The target is a bacterial protein with a MaoC-like domain, a family best known for enzymes that act on fatty acyl thioesters. The binder is an antibody Fv: one heavy and one light variable domain, which touch the target mainly through their CDR loops.

Target sequence: MKVRDMSQDSPVQMSFDVPRDARYFEDYVPGSCFQFGGVEVHQNEIIEFAAQFDPQPIHLDRDAAESGPFRGIIASGWHTIGLMMRLFVEHYLTSAASMASPGVDEVRWSVPVRPGDQLQVRITITEARPSRTKADRGLVHSFVEAVNQRDEVVASFKAMNIIGKRPSASRQ

Starting binder, heavy chain then light chain: VH: EVQLVESGGGLIQPGGSLRLSCAASGLTIGRYLMSWVRQAPGKGLEWVSVIITPTLIHYADSVKGRFTISRDNSKNTLYLQMNSLRAEDTAVYYCARRYKNIFSWGQGTLVTVSS VL: DIQMTQSPSSLSASVGDRVTITCQASQDIYYYLNWYQQKPGKAPKLLIYDADKLHTGVPSRFSGSGSGTDFTFTISSLQPEDIATYYCQQTAKITITFGQGTRLEIK

In silico complex, binder last:
């Protein structure tokens, strides 16, 4: 019996029928849409990330950021992608059958991310295609959106993941 | 039980505009991929548009720039705004809900574009 | 876009006959293929999903098979109420596509 939609007051995202450690290519069904949460964005983490990976004053220096176009510290766009990837791994990506990613496409940053923001990730499976050259795997395409506490999409990208197919019954 | 009821079809002249509605019950449309599919008289099924989120929307090439899909989650209703209508847009328009690989269909509403 | 090609475009058969309709995809769609029955003036009715799974309430004389690019729909013993047009549909992408349809008539 499939899990039933239980509420008309809030979005009920689809859920996987199996946990991450039992998911295979066939569990990534085109047309499925999920929303996972959440993470709070902390100022100290913004500064720490930017010091290592994106040391622009708007991410590090309170005075420079206050004078700048965003009027306060904002997270590096790459920090936001990292938070999205964390939620992606923790909730969506198979731990049993993930093989590789050939890349992401069309990364967009559309709303600044600020200290105190609460981020969730919304993921739509847009295509699932068997590998043309390897019979034991397929390629899953996903549209990944970060959504803040005001229901604004703050960032998005198109993800591609190579995922192993469910082992078939083997006579050998 | 899922029910989808299309409305707003009718006779319109070329170049005119029409807005189709699809009222849903037994499901919350904001949780699903919602589509419009049309069928010209005596012809096959043709996908028109899909909406997943306000920012993830696709259209068939034949309707891009003229048609707009949208939904109002508070009314649990899907819309298709059709502008610059042409004779070849004459069809029965179906609303469909995708849940994984299974589609649920409405009864359709007829749009006739004729002088 | 994934092109779906059905064969034949139409066919006639007698009650009790075995009927076979094929559908070919322009790329590998795994088993992400549905079959529909449509009677005049009615919405499409889902018969088979995921290539070979019978939808709830569909008679067992209907079946599907295949994977990859080549798919087959079968009516094992044609009944008078099976007069309809039949369509395949790929569901491998959210931008779905349909075969052109197969009109089934009874002699």
């Amino acid at each position: 019996m499939k899990v039933r939609d239980m509420s008309q007051d809030s979005p009920v995202q689809m859920s996987f029928d199996v946990p991450r450690d039992a998911r295979y290519f066939e569990d990534y069904v085109p047309g499925s849409c999920f929303q996972f949460g959440g993470v709070e964005v902390h100022q100290n983490e913004i500064i720490e990330f930017a010091a290592q990976f994106d040391p622009q004053p708007i991410h590090l220096d309170r005075d420079a950021a206050e004078s700048g176009p965003f009027r306060g510290i904002i997270a590096s766009g790459w920090h936001t992608i990292g938070l999205m990837m964390r939620l992606f791994v923790e909730h969506y990506l198979t731990s049993a059958a993930s093989m590789a990613s050939p890349g992401v496409d069309e990364v967009r940053w559309s709303v600044p991310v600020r200290p105190g923001d609460q981020l969730q990730v919304r993921i739509t499976i847009t295509e699932a295609r068997p590998s043309r050259t390897k019979a034991d795997r397929g390629l899953v395409h996903s549209f990944v959106e970060a959504v803040n506490q005001r229901d604004e999409v703050v960032a998005s990208f198109k993800a591609m993941n190579i995922i192993g197919k469910r082992p078939s019954a083997s006579r050998q | 039980e899922v029910q989808l009821v299309e409305s707003g079809g009718g006779l319109i002249q070329p170049g005119g505009s029409l807005r189709l509605s699809c009222a849903a019950s037994g499901l919350t449309i904001g949780r699903y991929l919602m589509s419009w599919v049309r069928q010209a008289p005596g012809k096959g099924l043709e996908w028109v548009s899909v909406i997943i989120t306000p920012t993830l929307i696709h259209y068939a090439d034949s309707v891009k720039g003229r048609f707009t899909i949208s939904r109002d989650n508070s009314k649990n209703t899907l819309y298709l705004q059709m502008n610059s209508l042409r004779a070849e847009d004459t069809a029965v328009y179906y609303c469909a809900r995708r849940y994984k690989n299974i589609f649920s269909w409405g009864q359709g509403t007829l749009v006739t574009v004729s002088s | 876009d994934i092109q779906m090609t059905q064969s034949p475009s139409s066919l006639s058969a007698s009650v009790g006959d075995r009927v076979t309709i094929t559908c070919q995809a322009s790329q590998d769609i795994y088993y992400y293929l549905n079959w529909y029955q449509q009677k005049p003036g009615k919405a499409p009715k889902l018969l088979i999903y995921d290539a070979d799974k019978l939808h709830t309430g569909v008679p067992s004389r209907f079946s599907g098979s295949g994977s990859g690019t080549d798919f087959t729909f079968t009516i094992s013993s044609l009944q008078p109420e099976d007069i309809a047009t039949y369509y395949c549909q790929q569901t491998a992408k959210i931008t779905i596509t349909f075969g052109q349809g197969t009109r089934l008539e009874i002699k």

Binder residues carry the prefix H: or L: for their chain; names without a prefix belong to the target. Numbering simply runs along each chain, so it may differ from standard antibody schemes. The site combines a strand surface (G31, T124 to P130, F143, E145), a short helical patch (F25, E26) and loops around M1, P11 to M14, V29, P30, V153, K165 and R171. It is a mixed surface: greasy spots, exposed backbone, and charges of both signs. At the start, the heavy chain covers P11, M14, G31, T124 and E145, while the light chain covers F25, E26 and the strand from T126 to P130. Structures and outcomes alike are computed, not measured: each complex is a predicted model, judged at its interface.

What happens with three replacements together: T to H at position H:55, D to N at position L:28 and A to K at position L:92? The trio is predicted to bind far worse, so the starting design remains the incumbent. There, H:T55 hydrogen-bonds to E145, L:D28 rests on P130, and L:A92 pairs backbone to backbone with A128. The new model is too uncertain for its contacts to be read. One possible factor is that lysine brings bulk and charge to L:92, close to R129, but the trial can't separate the three.

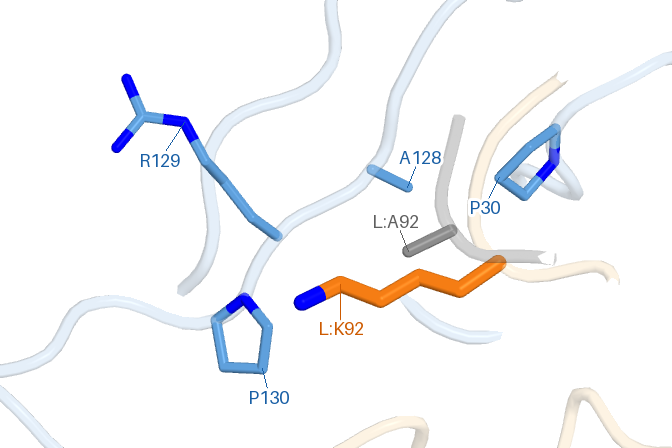
A to K at position L:92, with the old side chain gray, the new one orange and target residues P30, A128, R129 and P130 blue. These views use one predicted model apiece and draw its polar contacts as dashes; a bond that most other predictions lack is treated as absent in the text.

Could the first loops of both chains take T to N at position H:28, L to Y at position H:33 and Y to K at position L:30? This version is expected to be a far weaker binder, and the incumbent stays. H:Y33 actually adds contact, reaching P11 and bonding to the backbone of G31, while H:28 touches nothing steadily before or after. The clearest loss is at L:30, where tyrosine lies against F25, E26, P130 and K165 and bonds to E26; lysine only grazes E26 and P130. Losing that much surface probably hurts, though the replacements came together.

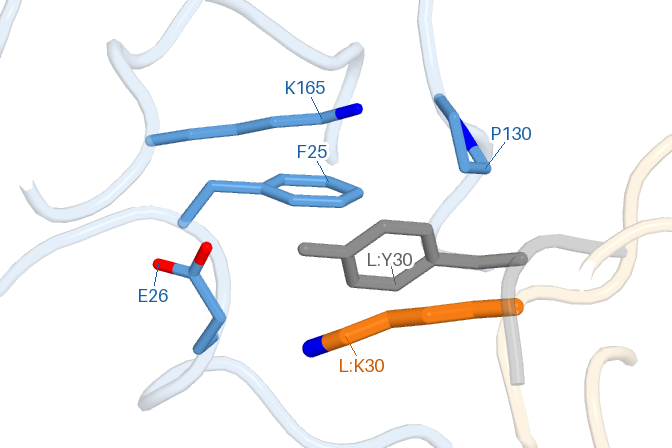
Y to K at position L:30, near target residues F25, E26, P130 and K165.

And if L:30 becomes arginine instead, Y to R, alongside T to G at position H:53 and I to T at position H:102? The prediction is roughly level with the incumbent, which keeps its place. The binder settles into a shifted pose. L:R30 still covers F25 and P130 but gives up E26 and K165, and H:G53 keeps only slight contact with R122 and E145. H:102, in the third heavy loop, has no steady contact either way. New packing by H:L33 on T124, H:P54 on V153 and H:T55 on F143 may offset the losses.

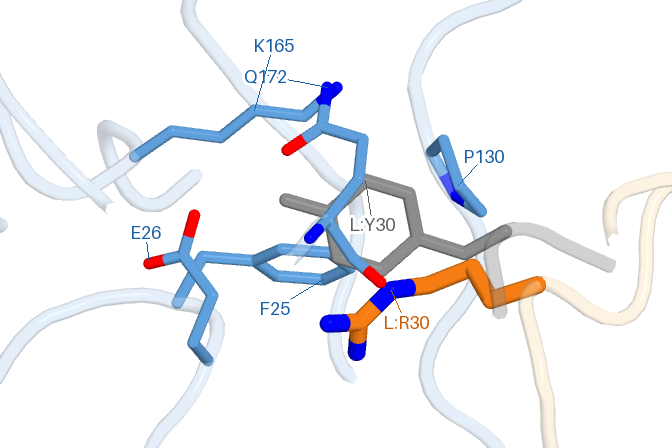
Y to R at position L:30, with target residues F25, E26, P130, K165 and Q172.

How much does the long side chain at H:100, in the third heavy loop, matter if K becomes A there? On its own, this replacement is predicted to bind about as well as the incumbent, and isn't carried forward. The lysine lies along V29; the alanine loses that but its backbone pairs with G31. Since backbone pairing doesn't need a long side chain, it may make up for the lost packing.

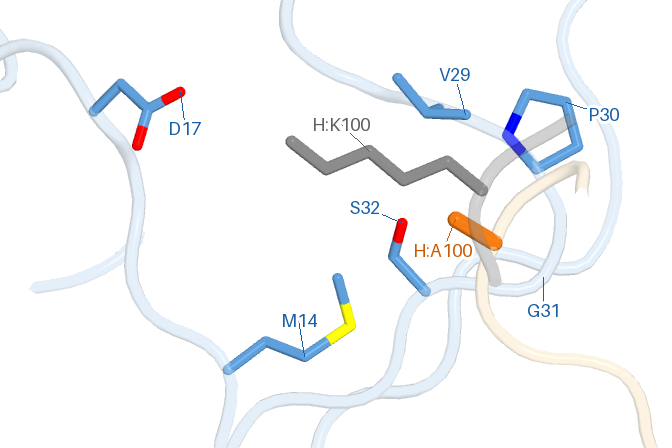
K to A at position H:100, among target residues M14, D17, V29, P30, G31 and S32.

What does R to H at position H:31, in the first heavy loop, do by itself? It is expected to be neither a stronger nor a weaker binder to any clear degree, so the incumbent keeps its arginine. That arginine bonds to the backbone of S10 and rests on P11, whereas the histidine sits against V12. One modest contact set seems to stand in for another.

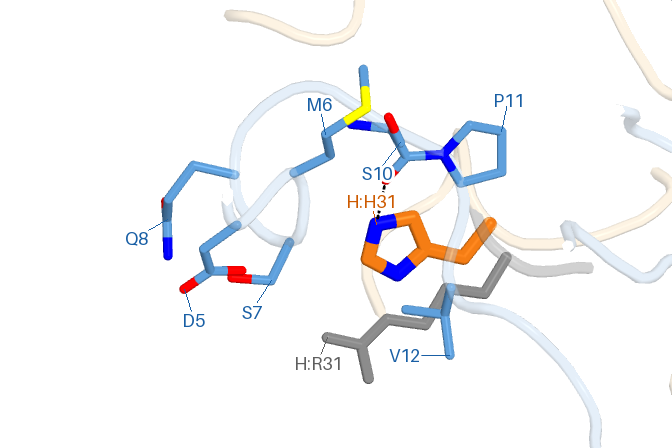
R to H at position H:31, near target residues D5, M6, S7, Q8, S10, P11 and V12.

Do Y to W at position H:99, N to D at position H:101 and Y to A at position L:30 work as a set? Together they are predicted to bind worse, and the incumbent stays. Tryptophan holds the same contact with M14 that tyrosine had, and H:101 stays at the edge of V29 and P30. At L:30, alanine keeps only P130, losing F25, E26 and K165 along with the bond to E26. Its small size is a likely part of the drop, though not an isolated cause.

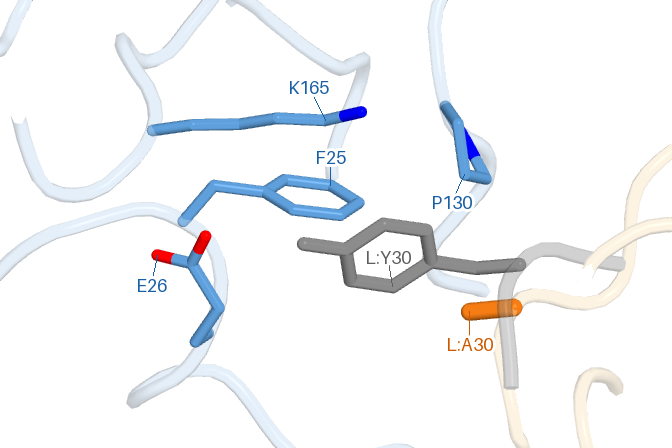
Y to A at position L:30, beside target residues F25, E26, P130 and K165.

What about a position that touches nothing: H to L at position H:58, at the end of the second heavy loop? This single replacement is predicted to bind better, and it becomes the new incumbent. Neither side chain has a steady target contact. Elsewhere, H:Y32 now packs against V12 and L:Q27 bonds to E127, but the contacts don't show how H:58 would cause either change.

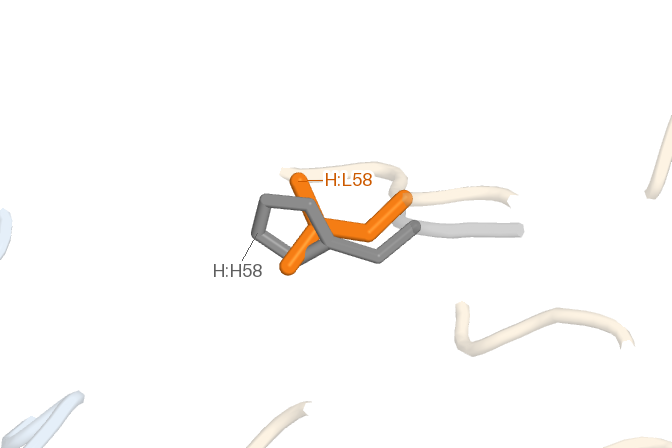
H to L at position H:58, with no target residue close enough to be drawn.

Can the incumbent take L to M at position H:33, R to K at position H:98 and Y to S at position L:31? With all three it is expected to be a far weaker binder, and none is kept. H:M33 makes only light contact with V12 and G31, where leucine packed on G31. H:K98 still bonds to the backbone of P30 but no longer covers G31, and L:S31 loses a slight touch on E26. H:T53 also loses its bond to E145. Several small losses may add up here; no single one can be blamed.

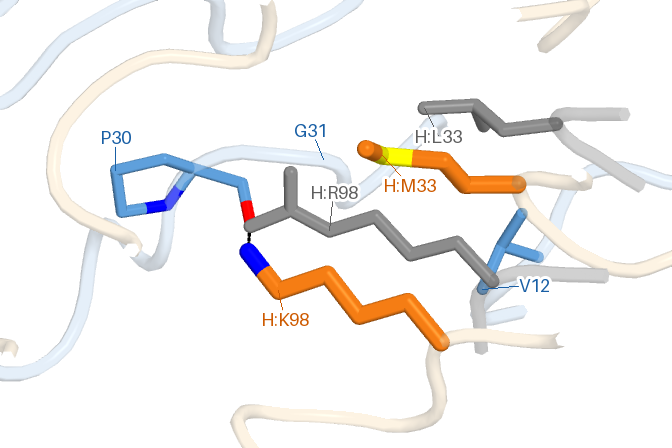
R to K at position H:98 and L to M at position H:33, near target residues V12, P30 and G31.

Next, how do L to M at position H:56, K to S at position H:100 and A to L at position L:92 fare? The prediction is far worse binding, so the incumbent is unchanged. Before, H:L56 packs on T124 and F143, H:K100 lightly meets M14 and P30, and L:A92 pairs with the backbone of A128. Afterward the model is too unsure to show where anything sits. Leucine's extra bulk at L:92 may be a problem, but that is only a guess among three replacements.

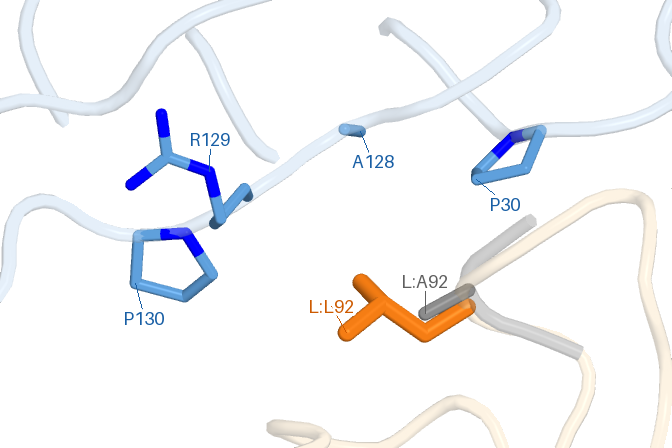
A to L at position L:92, with target residues P30, A128, R129 and P130.

Does H:99, in the third heavy loop, need its aromatic ring, or will Y to V do? Valine is predicted to bind about as well, and the incumbent keeps tyrosine. The tyrosine packs on V12 and M14, while the smaller valine just reaches M14. The near-tie suggests that this packing contributes little on its own.

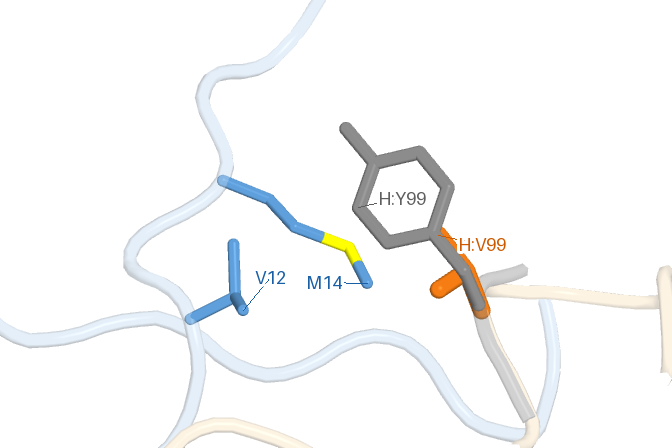
Y to V at position H:99, near target residues V12 and M14.

What do R to S at position H:31, Y to W at position H:32 and T to S at position H:53 do together? They are expected to make a stronger binder, and all three join the incumbent. On paper the heavy chain loses contact: H:S31 keeps only V12, H:W32 has no steady contact, and H:S53 keeps its bond to E145 but not its packing on R122. On the light chain, L:D52 gains a salt bridge with R171, and the backbone of L:D50 bonds to the same residue. Those opposite charges may help, but the trial doesn't say which replacement matters.

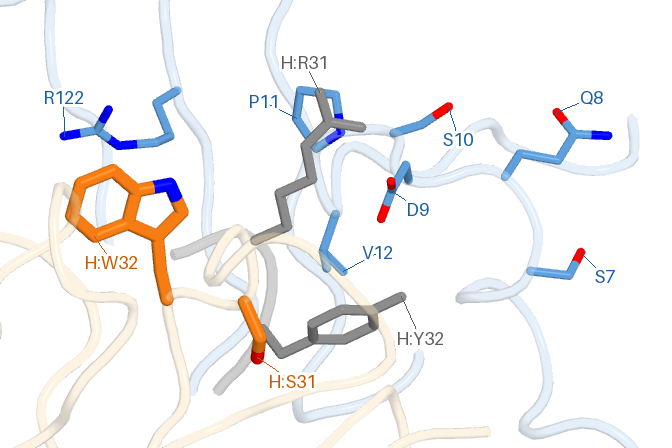
R to S at position H:31 and Y to W at position H:32, among target residues S7, Q8, D9, S10, P11, V12 and R122.

What if H:32 goes back from W to Y, with S to I at position H:104 and A to F at position L:92? This combination is predicted to bind worse, and the incumbent keeps its tryptophan. H:Y32 gains a bond to the backbone of P11 and packs on M14, while H:104 touches nothing before or after. L:F92 covers E127 and R129 but loses the backbone pairing with A128, and the pose shifts. A bulky ring at L:92 may be what disturbs the fit, though the trial doesn't isolate it.

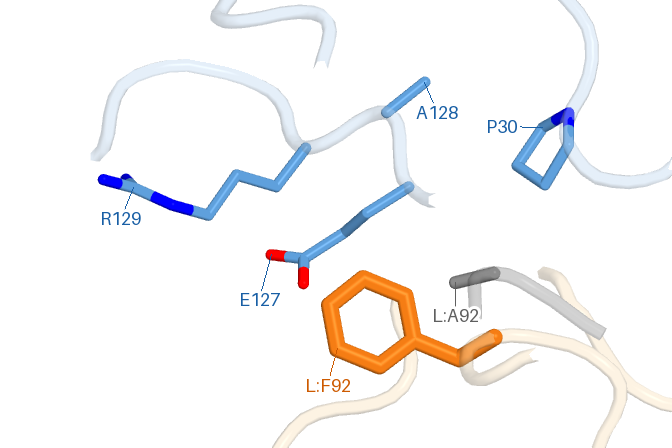
A to F at position L:92, with target residues P30, E127, A128 and R129.

What does N to T at position H:101 change alone? It is predicted to bind better, and the threonine is carried forward in a new incumbent. Both side chains merely brush V29 and P30, so the contacts don't explain the gain.

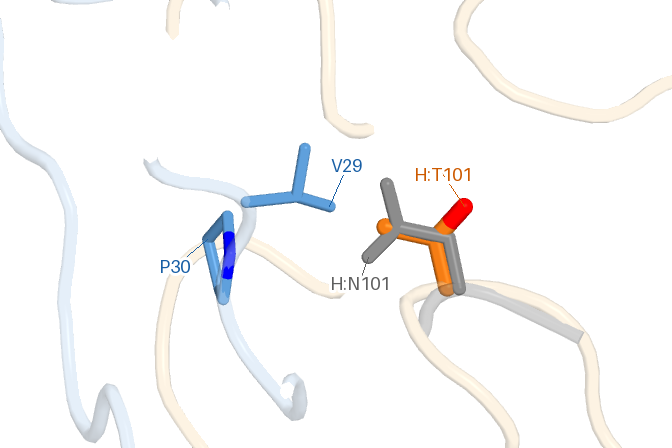
N to T at position H:101, near target residues V29 and P30.

Is the polar group at H:55, in the second heavy loop, needed, or can T become I? The result is predicted to bind about equally well, so the incumbent stands. Threonine bonds to E145 and packs on V153. Isoleucine loses the bond, keeps V153 and adds F143, so greasy contact probably compensates for the polar one.

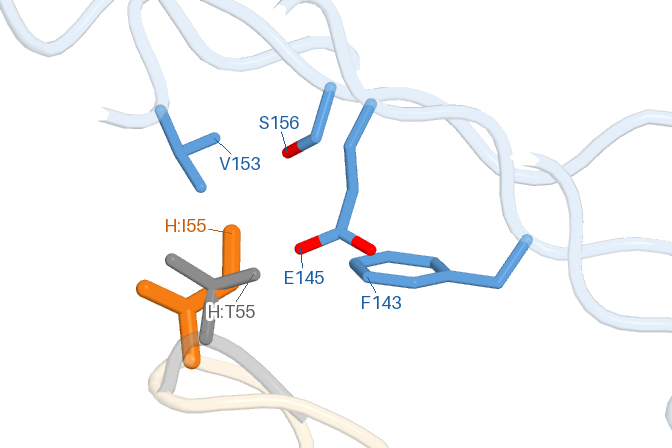
T to I at position H:55, beside target residues F143, E145, V153 and S156.

How do R to H at position H:98, Y to R at position H:99 and Y to S at position L:31 behave as a group? They are expected to give a far weaker binder, and the incumbent is kept. H:R98 bonds to the backbone of P30 and covers G31; the shorter histidine has no steady contact. H:R99 keeps M14 but loses M1, L:S31 loses R171, and in the shifted pose L:Y30 drops both F25 and its bond to E26. The lost reach at H:98 is a plausible contributor, not a proven one.

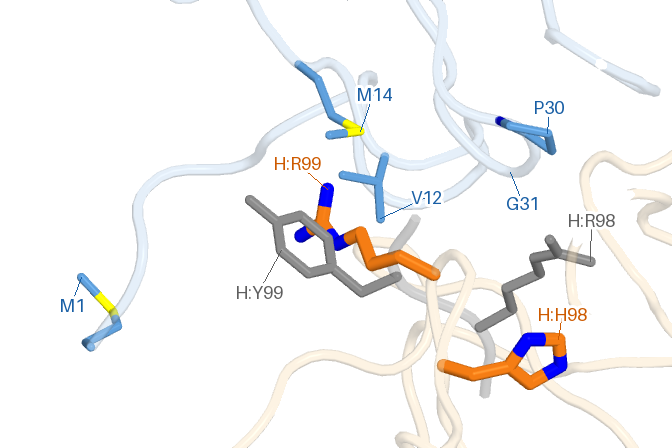
Y to R at position H:99 and R to H at position H:98, near target residues M1, V12, M14, P30 and G31.

Does the acidic residue at L:52, in the second light loop, matter, if D becomes G? Binding is predicted to be about the same, and the incumbent keeps the aspartate. In the incumbent it only skims R171, and glycine doesn't touch it at all. So slight a contact probably has little to lose.

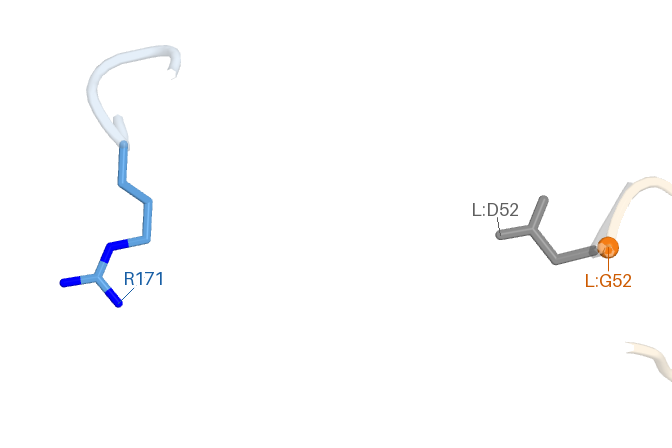
D to G at position L:52, near target residue R171.

Finally, what do D to Y at position L:28, A to Q at position L:92 and K to R at position L:93 add up to? They are predicted to bind far worse, and the incumbent is unchanged. Yet contacts increase: L:Q92 keeps the backbone pairing with A128 and adds more around it, and L:R93 forms a salt bridge with E127. L:Y28, however, trades P130 for R132, and L:R93 sits close to R129, where like charges may repel. The contacts alone don't settle the cause.

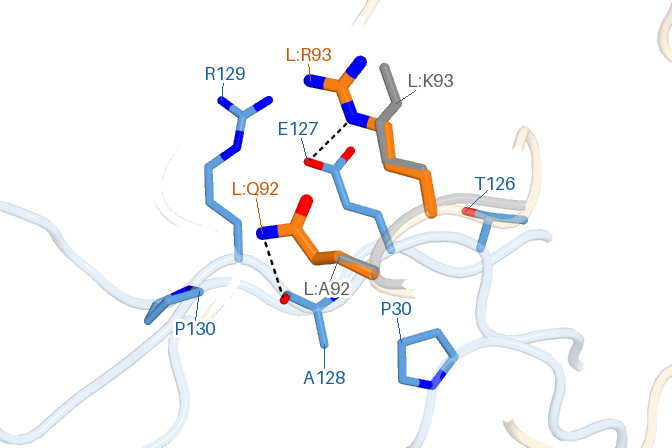
A to Q at position L:92 and K to R at position L:93, among target residues P30, T126, E127, A128, R129 and P130.

The overall best is therefore the incumbent with S at H:31, W at H:32, S at H:53, L at H:58 and T at H:101. It is predicted to bind far better than the starting design, with a confidently modelled interface.

Final binder, heavy chain then light chain: VH: EVQLVESGGGLIQPGGSLRLSCAASGLTIGSWLMSWVRQAPGKGLEWVSVIISPTLILYADSVKGRFTISRDNSKNTLYLQMNSLRAEDTAVYYCARRYKTIFSWGQGTLVTVSS VL: DIQMTQSPSSLSASVGDRVTITCQASQDIYYYLNWYQQKPGKAPKLLIYDADKLHTGVPSRFSGSGSGTDFTFTISSLQPEDIATYYCQQTAKITITFGQGTRLEIK

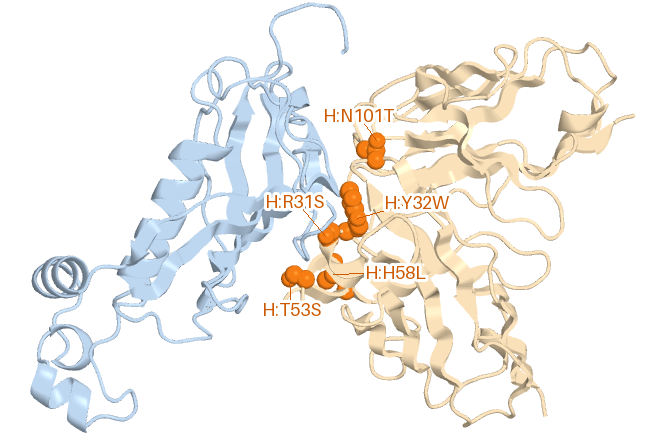
The whole final complex, with the target pale blue, the binder pale orange and the side chains that differ from the start shown as orange spheres.

What does this target want from a binder? The predictions favor a light chain that lines up with the strand from T126 to A128, using the backbones of L:A92 and L:I94. Keep L:92 small: lysine, leucine, phenylalanine and glutamine all appear in weaker combinations, though never alone. At L:30, favor a large side chain that covers F25 and P130; tyrosine also bonds to E26. Arginine holds level in its combination, while lysine and alanine appear in weaker ones. Tyrosine at L:31 is also the safer choice, since serine is in two far weaker sets.

On the heavy chain, the predictions favor arginine at H:98, which reaches the backbone of P30 and covers G31, and leucine at H:33, again on evidence from combinations. H:55 accepts either a small polar residue facing E145 or a greasy one against F143 and V153. H:99 and H:100 tolerate trimming to valine and alanine. The clearest single gains, leucine at H:58 and threonine at H:101, come with little or no direct contact, so positions at the rim deserve testing too. Avoid adding bulk beside A128 or positive charge near R129, and don't take a longer list of contacts as proof of a better binder.